# A nanobody against an Entotheonella DUF4258 protein

The target is a DUF4258 domain-containing protein from Entotheonella.

Target sequence: MQWPDWWEWELEISPHVEKRMGDRDFTEIDLRTMLENADAYRTDVVEGRWLIETQHRRNRWHVIVEPDPVESLLVVITAYPVDR

Starting nanobody, numbered sequentially rather than by an antibody scheme: QVQLQESGGGSVQPGGSLTLSCAASGYTFSKHAMGWFRQAPGKENEGVAAINSNGGKTTYADSVKGRFTISRDNAKDTVYLRMNSLKPEDTAIYYCASADIYVFHPPDYDYWGQGTQVTVSS

Predicted complex (target, then binder):
């Protein structure tokens, strides 16, 4: 699979994602593993963001990311399990 | 205690208009993004529109672009959804919801209203 240039950028973990790590029982290591093992990606409804399709603990998960070209960072906006 | 209360739902003929309101209390409304979501019978909850905390950014589902407008009044702790050119497929229970970040996905919204019915039929 061919990924965009920003795929290799440093991750920025927002306070919202830190909260979700507690709420949804995943760690930063799990998040990085989900991104490394992603199955597909597409544009998100919010302009400038991307939806990454992956899995965690035998469930489908989505990770929403926003590349920041000024800082060369890949901002993780949120991550959640998908009911299917 | 956080409370979100929708109003303005009802029945309308195709091509008609409605404006939904959502009054918020029990938290700092102006620091939160707001969204409108809808659920039709037998379907999953879907995003309709979202607005960031200061009103400077909005996002719409493709199915409502050009017909619906989300807005907010932070002095009144209220978010609105103006719906024009309504179609039968817009029939659903409409929910307002609040999140601490600007997002479009239901799982990231922590506070939800109880919903208001919108029915579009002849």
């Amino acid at each position: 699979m061919q990924w965009p240039d920003w795929w290799e950028w440093e991750l920025e973990i927002s306070p919202h994602v830190e909260k979700r790590m507690g709420d949804r029982d995943f760690t930063e290591i799990d998040l990085r593993t989900m991104l490394e093992n992603a199955d597909a990606y597409r544009t998100d409804v919010v302009e400038g963001r991307w939806l990454i399709e992956t899995q965690h603990r035998r469930n489908r998960w989505h990770v929403i990311v926003e590349p920041d070209p000024v800082e060369s960072l890949l901002v993780v906006i949120t991550a959640y399990p998908v009911d299917r | 205690q956080v409370q979100l209360q929708e109003s303005g739902g009802g029945s309308v003929q195709p091509g008609g208009s409605l404006t939904l309101s959502c009054a918020a209390s029990g938290y700092t409304f102006s620091k939160h993004a707001m969204g409108w979501f809808r659920q039709a019978p037998g379907k999953e909850n879907e995003g309709v529109a979202a607005i960031n905390s200061n009103g400077g950014k909005t996002t719409y589902a493709d199915s409502v672009k050009g017909r619906f407008t989300i807005s907010r009044d932070n002095a009144k702790d209220t978010v609105y959804l103006r719906m024009n050119s309504l179609k039968p497929e817009d029939t659903a229970i409409y929910y307002c919801a609040s999140a601490d970040i600007y997002v479009f996905h239901p799982p990231d919204y922590d506070y939800w209203g109880q919903g208001t019915q919108v029915t579009v039929s002849s």

Every structure and outcome here is a computed prediction, and no binding has been measured.

## The middle of CDR3

In step 1, the Tyr102Glu and Phe104Tyr form of the binder is predicted to grip the target far less tightly. In the starting design, CDR3 residues Tyr102 and Phe104 rest on the target's Val46 and Val45, and Tyr102 makes a backbone hydrogen bond to target Arg49. The variant cannot be placed reliably. Added polarity may suit these valines poorly, and the starting design remains the incumbent.

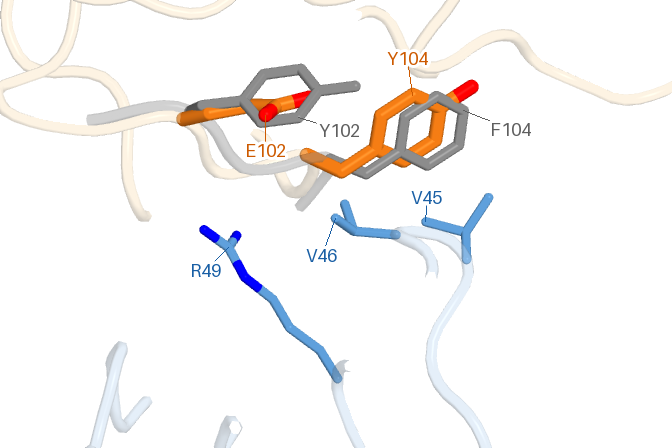
Phe104Tyr and Tyr102Glu beside target Val45, Val46 and Arg49, with old side chains gray, new ones orange and target residues blue. Dashes in these pictures mark polar contacts in a single prediction; the description keeps to bonds found in a majority of the models.

After Val103Glu and His105Leu in step 2, the predicted affinity is lower. Val103 only grazes the target, whereas Glu103 forms a salt bridge with target Arg49 but also approaches the like-charged Asp44. Leu105 keeps the histidine's packing on target Tyr80, while losing its contact with Ile64 and its hydrogen bonds to Asp44 and Tyr80. The binder's Pro107 also leaves Tyr80. These costs apparently outweigh the new bridge, and neither change is kept.

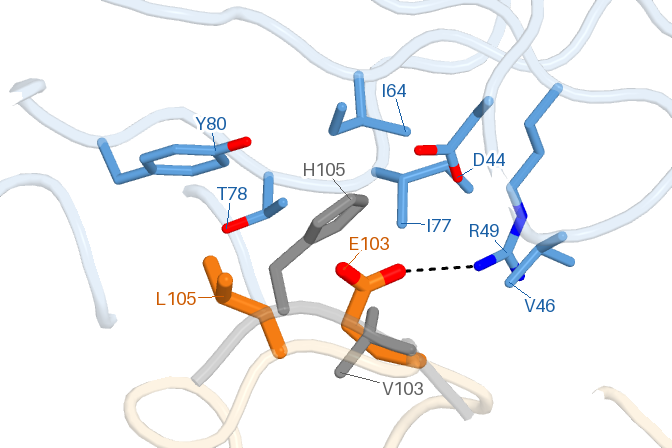
His105Leu and Val103Glu among target Asp44, Arg49, Ile64 and Tyr80.

## The rim of the binding surface and CDR2

Step 3 tries Lys31Ser in CDR1 and Pro106Lys in CDR3, and binding rises, per the model. Neither position makes lasting contact with the target before or after, so the contacts do not explain the gain. This variant becomes the incumbent.

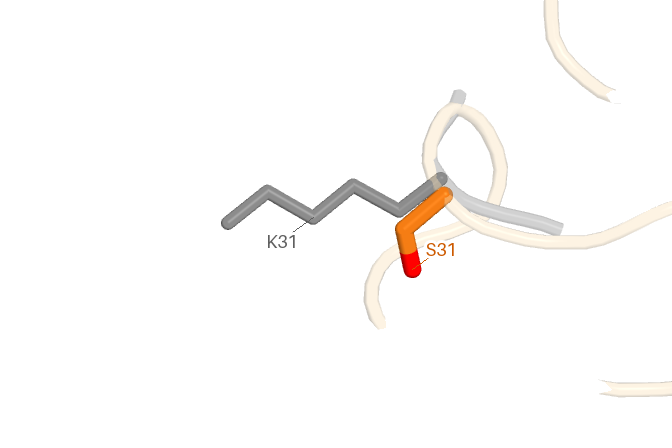
Lys31Ser, with no target residue near enough to be drawn.

With His32Tyr, Asn52Ser, Phe104Tyr and Lys106Pro in place in step 4, the binder is predicted to underperform the incumbent. Only position 104 touches the target, and tyrosine packs on Val45 as phenylalanine does. Elsewhere, the binder's Asp108 loses its hydrogen bond to target His16 and its salt bridge with Arg20, while binder Glu44 nears the like-charged target Asp83. The harm may therefore be indirect, and the changes are dropped.

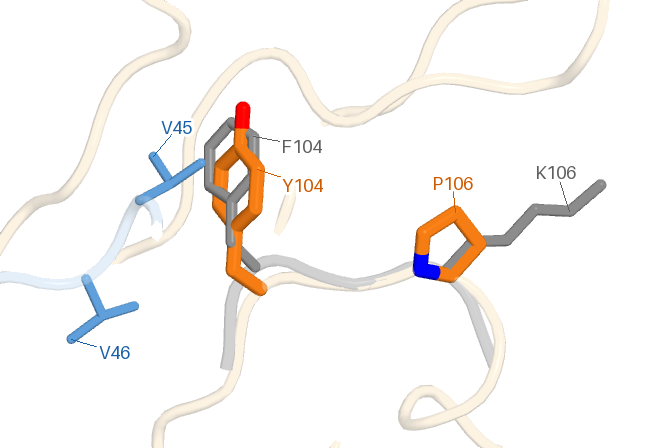
Phe104Tyr and Lys106Pro, with target Val45 and Val46.

If His32Tyr, Lys57Arg and Thr59Ala are applied in step 5, binding is expected to go up. In CDR2, Lys57 has no stable partner, but Arg57 hydrogen-bonds to the backbone of target Glu47, despite lying near the positive Arg49. Ala59 packs on target Val45 and Val46 as threonine does, and Tyr32 stays clear of the target. Arginine's reach offers a plausible explanation, though it is not tested alone. All three changes pass into the new incumbent.

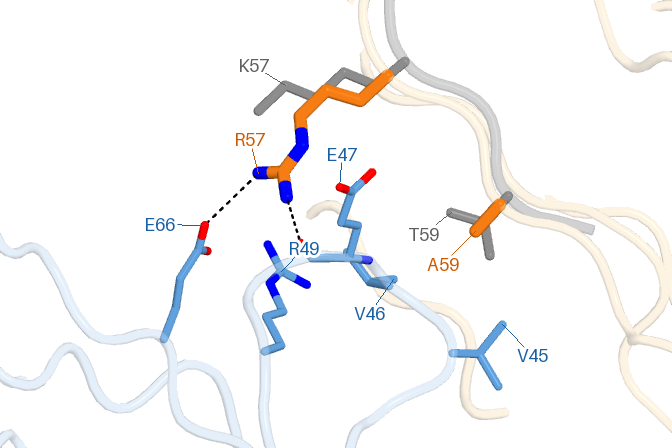
Thr59Ala and Lys57Arg beside target Val45, Val46, Glu47, Arg49 and Glu66.

## CDR3 along the target's basic helix

In step 6, the Asp100Glu, Ile101Asn, Val103Ile and Asp110Tyr form is predicted to grip less tightly. Glu100 keeps the salt bridge with target Lys19 but loses the hydrogen bond to His16, and Asn101 touches His16 without the isoleucine's packing on Ile77. Ile103 gains packing on target Ile64 and Thr78. Tyr110 trades a salt bridge with target Arg20 for packing on it and hydrogen bonds to Arg20 and Arg24. The binder's Asp108 also loses its bridge to Arg20. Weaker charge pairing with the helix may be the cost, and the incumbent stands.

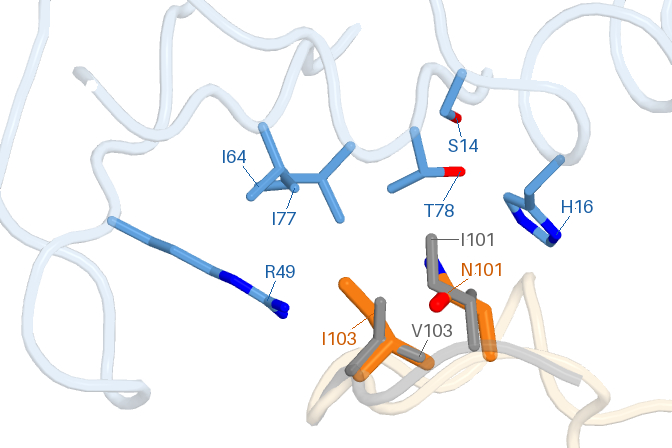
Val103Ile and Ile101Asn near target His16, Ile64, Ile77 and Thr78.

After Ile101Lys and Asp110His in step 7, the modelled affinity is much lower. The incumbent packs Ile101 on target His16 and Ile77 and pairs Asp110 with Arg20, but the variant has no dependable bound arrangement. Adding a positive charge and removing a negative one probably works against a helix bearing Lys19, Arg20 and Arg24. Both changes are discarded.

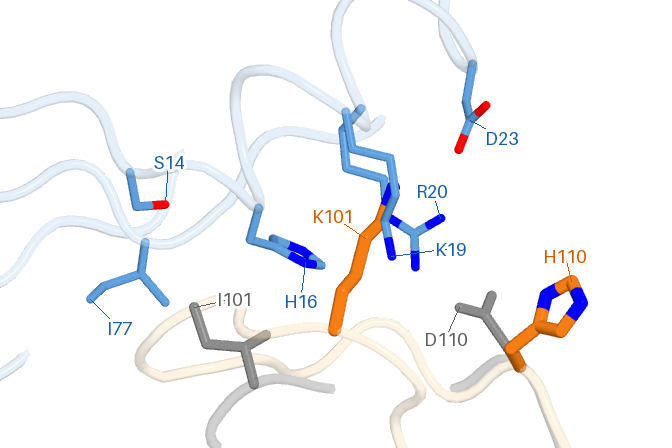
Ile101Lys and Asp110His laid onto the earlier design's pose, near target His16, Lys19, Arg20 and Ile77.

Step 8 tries Tyr102Phe and Pro107Met, and predicted binding holds about steady. Phe102 preserves the packing on target Val46 and the backbone bond to Arg49, suggesting that the tyrosine hydroxyl is dispensable. Met107 retains proline's backbone bond to target Arg24 and its contact with Tyr80, and adds packing on Arg24 and Pro81. The binder's His105, however, lets go of target Asp44 and Ile64. Gains and losses may cancel, and the incumbent is retained.

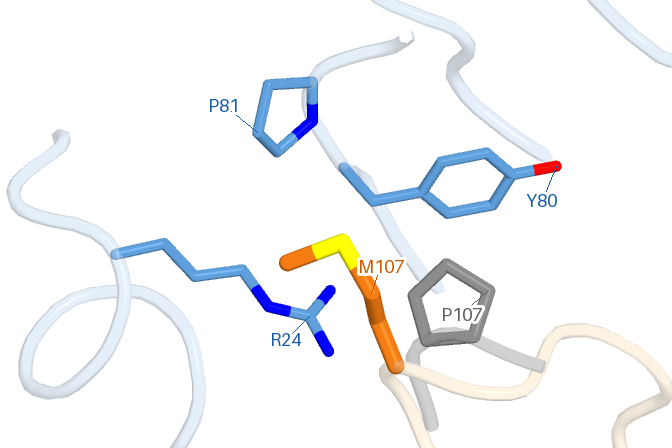
Pro107Met beside target Arg24, Tyr80 and Pro81.

## The Thr78 pocket and the valine patch

With Ala59Tyr and Asp108Asn in place in step 9, the binder is predicted to fall far short of the incumbent. Ala59 lies against target Val45 and Val46. Asp108 hydrogen-bonds to target His16 and Thr78 and forms salt bridges with Arg20 and Arg24. The model finds no trustworthy placement for the variant. Asparagine keeps the shape without the charge, and tyrosine may crowd the valines, so either could be responsible. Neither is kept.

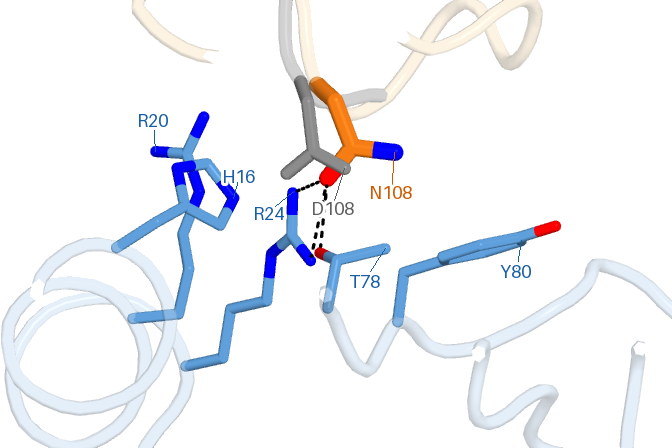
Asp108Asn among target His16, Arg20, Arg24, Thr78 and Tyr80.

If Tyr102Leu and Asp108Tyr are applied in step 10, binding is expected to go down sharply. Tyr108 hydrogen-bonds to target His16 and Arg20 and packs on Arg20, Thr78 and Tyr80, but the aspartate's salt bridges are gone. Leu102 keeps the backbone bond to target Arg49 while losing Val46. The binder's Ala59 leaves both valines, and its Asp100 switches from target Lys19 to Arg20. The binder seems to shift on the surface, and the changes are dropped.

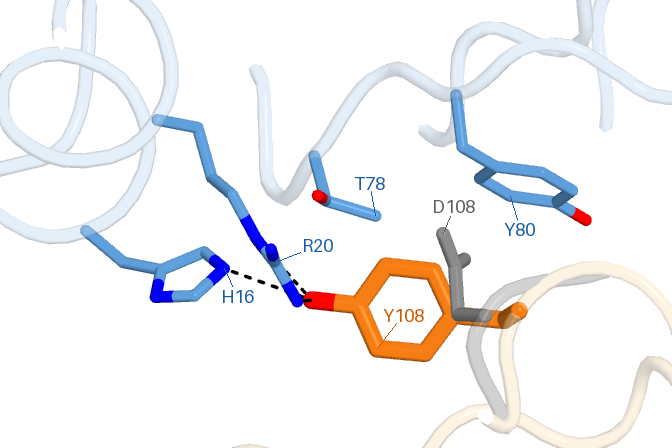
Asp108Tyr, with the old binder laid onto the new pose, near target His16, Arg20, Thr78 and Tyr80.

In step 11, the Val103Ala, Phe104Thr and Asp108Asn form is predicted to grip far less tightly. Val103 contributes little contact, but Phe104 covers target Val45 and Asp108 pairs with the helix arginines. How the variant would sit is uncertain. Losing both the ring and the charge may weaken separate anchors at once, and the incumbent stays.

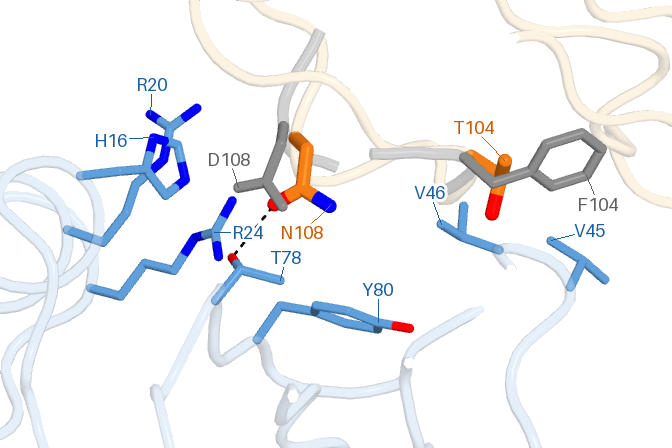
Asp108Asn and Phe104Thr, with target His16, Arg20, Arg24, Val45 and Thr78.

After Ala59Thr and Asp100Glu in step 12, the computed affinity is lower. Thr59 touches the same target valines as alanine. Glu100 again keeps the bridge to target Lys19 and loses the hydrogen bond to His16. The binder's Asp108 stops packing on His16, although its His105 gains a hydrogen bond to target Tyr80. The shorter aspartate may be better placed to serve Lys19 and His16 together. Neither change is carried forward.

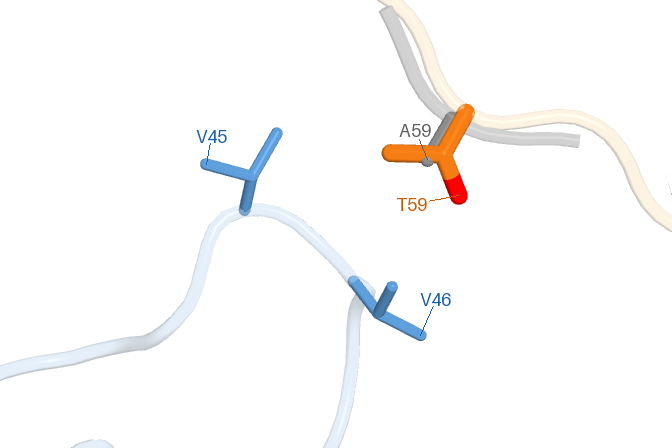
Ala59Thr against target Val45 and Val46.

Step 13 tries Ile101Thr, Phe104Met, Pro107Ile and Asp108Asn, and binding drops steeply, per the model. Met104 and Ile107 reproduce their predecessors' contacts, while Thr101 keeps target His16 but loses Ile77, and binder Ala59 slips off target Val45. Asn108 hydrogen-bonds to target Arg20, Arg24 and Thr78, yet has no salt bridges and no hold on His16. Neutral hydrogen bonding appears a poor substitute for charge here, though other changes accompany it. The incumbent is unchanged.

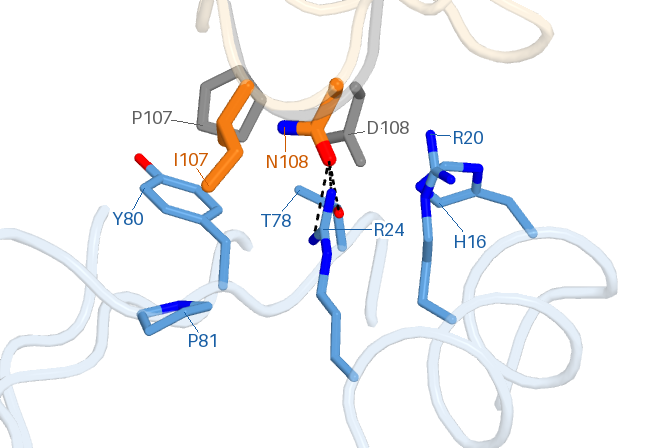
Asp108Asn and Pro107Ile near target His16, Arg20, Arg24, Thr78 and Tyr80.

With Ala59Tyr and Asp100Leu in place in step 14, the binder is predicted to underperform the incumbent by a wide margin. No reliable complex emerges. Leucine can supply neither the aspartate's hydrogen bond to target His16 nor its bridge to Lys19, and tyrosine again puts bulk where alanine meets the target valines. The effects cannot be separated, and both changes are discarded.

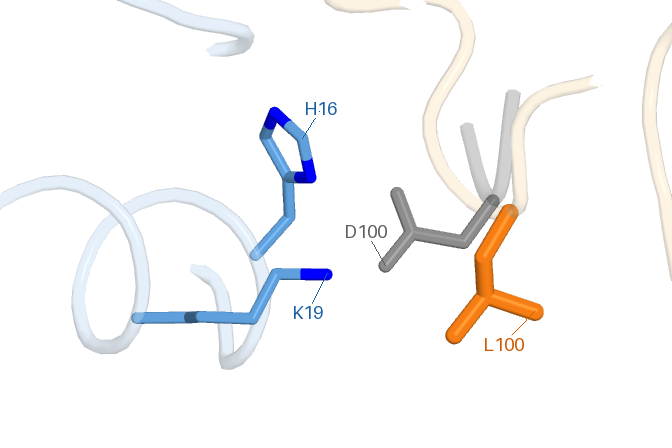
Asp100Leu laid onto the earlier design's pose, beside target His16 and Lys19.

## CDR2 and the charged edges of the site

If Gly56Val, Ala59Thr, Lys106Ala and Pro107Asp are applied in step 15, binding is expected to go up. Positions 56 and 106 make no lasting contact, and Thr59 keeps the packing on the target valines. Asp107 retains the backbone bond to target Arg24 but gives up Tyr80. The binder's His105 loses target Asp44 and Ile64, and its Asp108 loses a backbone bond to Arg20. These contacts do not explain the gain, although a more negative CDR3 may suit the basic helix. The variant becomes the incumbent.

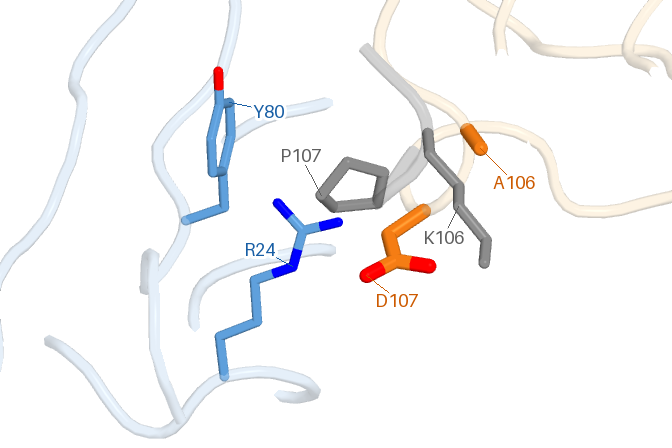
Pro107Asp and Lys106Ala, with target Arg24 and Tyr80.

In step 16, the Arg57Glu, Ile101Arg, Phe104Met and Asp108Val form is predicted to grip far less tightly. In the incumbent, Arg57 bonds to the backbone of target Glu47 and also bridges to Glu66, Ile101 and Phe104 provide packing, and Asp108 pairs with target Arg24. The variant cannot be positioned with confidence. It would plausibly set an acid near Glu66 and a base near the positive helix, while removing an acid that the helix attracts. None of the changes is kept.

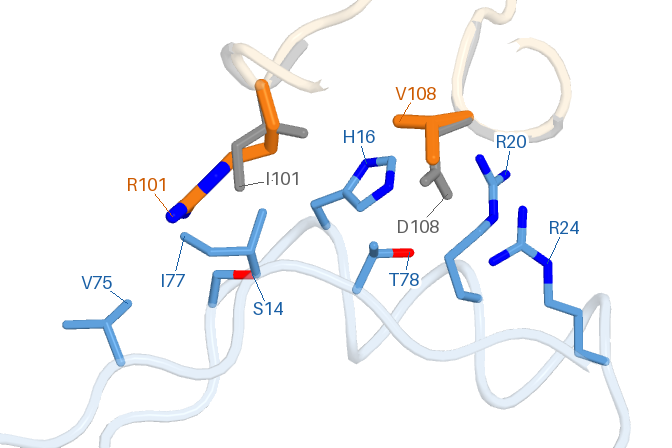
Asp108Val and Ile101Arg laid onto the earlier design's pose, near target His16, Arg20, Arg24, Ile77 and Thr78.

After Ile101Thr, Tyr102Asp and Val103Asp in step 17, the predicted affinity is lower. Asp102 gains a salt bridge with target Arg49 but forfeits the backbone bond to it and the packing on Val46. Thr101 loses target Ile77, and Asp103, like valine, only brushes the surface. The binder's Arg57 exchanges its bond to target Glu47 for packing on Val46. Extra acid apparently does not repay the lost nonpolar contact, and the incumbent stands.

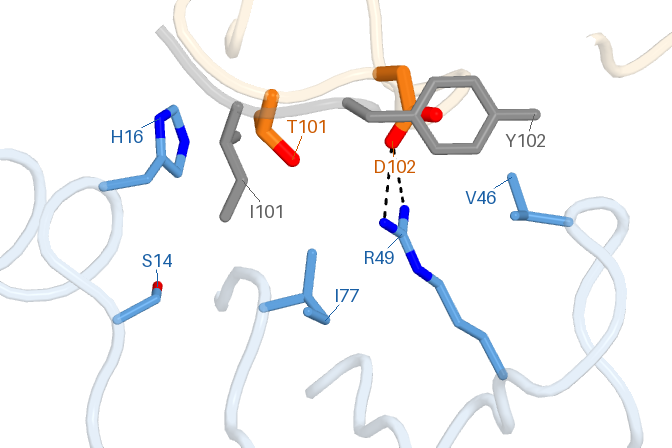
Ile101Thr and Tyr102Asp near target His16, Val46, Arg49 and Ile77.

Step 18 tries Asp100Asn, Ile101Asn and Asp108His, and modelled binding drops sharply. All three original residues touch target His16, and the aspartates also pair with Lys19 and Arg24. The variant has no credible placement, probably because it removes both charges and the nonpolar side chain between them. The changes are dropped.

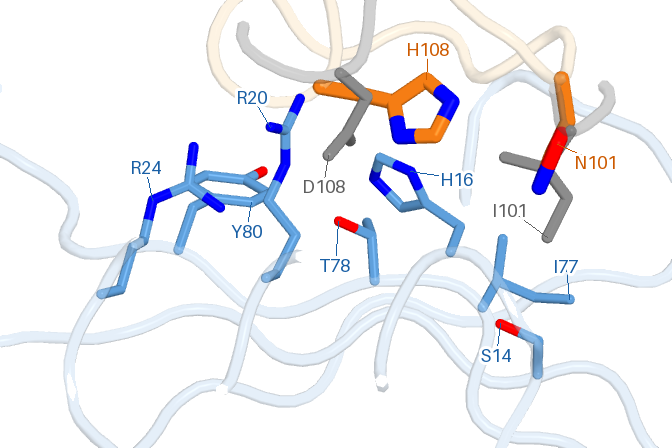
Asp108His and Ile101Asn among target His16, Arg20, Arg24, Ile77 and Thr78.

## What the target asks of a binder

The best design is the incumbent from step 15. It is predicted to bind far better than the starting nanobody, with a confidently modelled interface. It carries Lys31Ser, His32Tyr, Gly56Val, Lys57Arg, Pro106Ala and Pro107Asp, and position 59 has returned to threonine.

Final sequence: QVQLQESGGGSVQPGGSLTLSCAASGYTFSSYAMGWFRQAPGKENEGVAAINSNGVRTTYADSVKGRFTISRDNAKDTVYLRMNSLKPEDTAIYYCASADIYVFHADDYDYWGQGTQVTVSS

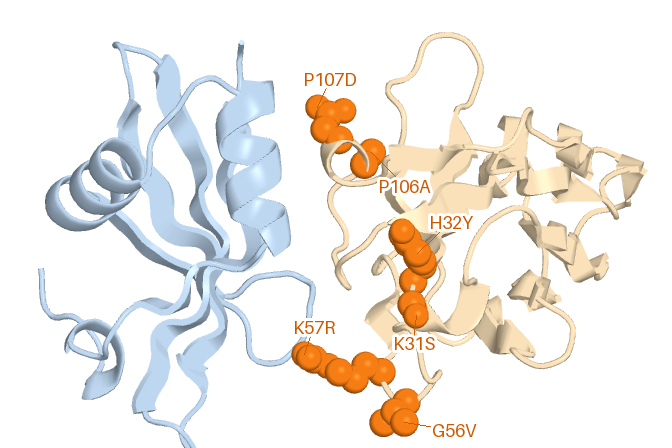
The whole final complex, with the target pale blue, the binder pale orange and side chains that differ from the start as orange spheres.

Because the changes come in groups, the lessons for single positions are inferences. The predictions chiefly favor acids facing the target's helix: binder Asp108 against His16, Arg24 and Thr78, Asp100 against His16 and Lys19, and Asp110 against Lys19 and Arg20. Every variant that replaces Asp108 fares much worse, and those that lengthen Asp100 to glutamate also lose ground.

Alongside these charges, the predictions favor nonpolar packing: binder Ile101 on target His16 and Ile77, tyrosine or phenylalanine at 102 on Val46, Phe104 on Val45, and a small alanine or threonine at 59 on both valines. Binder Arg57 suits the target's Glu47 backbone and Glu66, and His105 rests on Tyr80. Position 107 is more permissive, since its hydrogen bond to target Arg24 uses the backbone.

The predictions disfavor removing the helix-facing acids, making binder position 101 polar or positive, and placing a bulky ring at 59. They also disfavor acids at 102 and 103, even when these gain a salt bridge with target Arg49.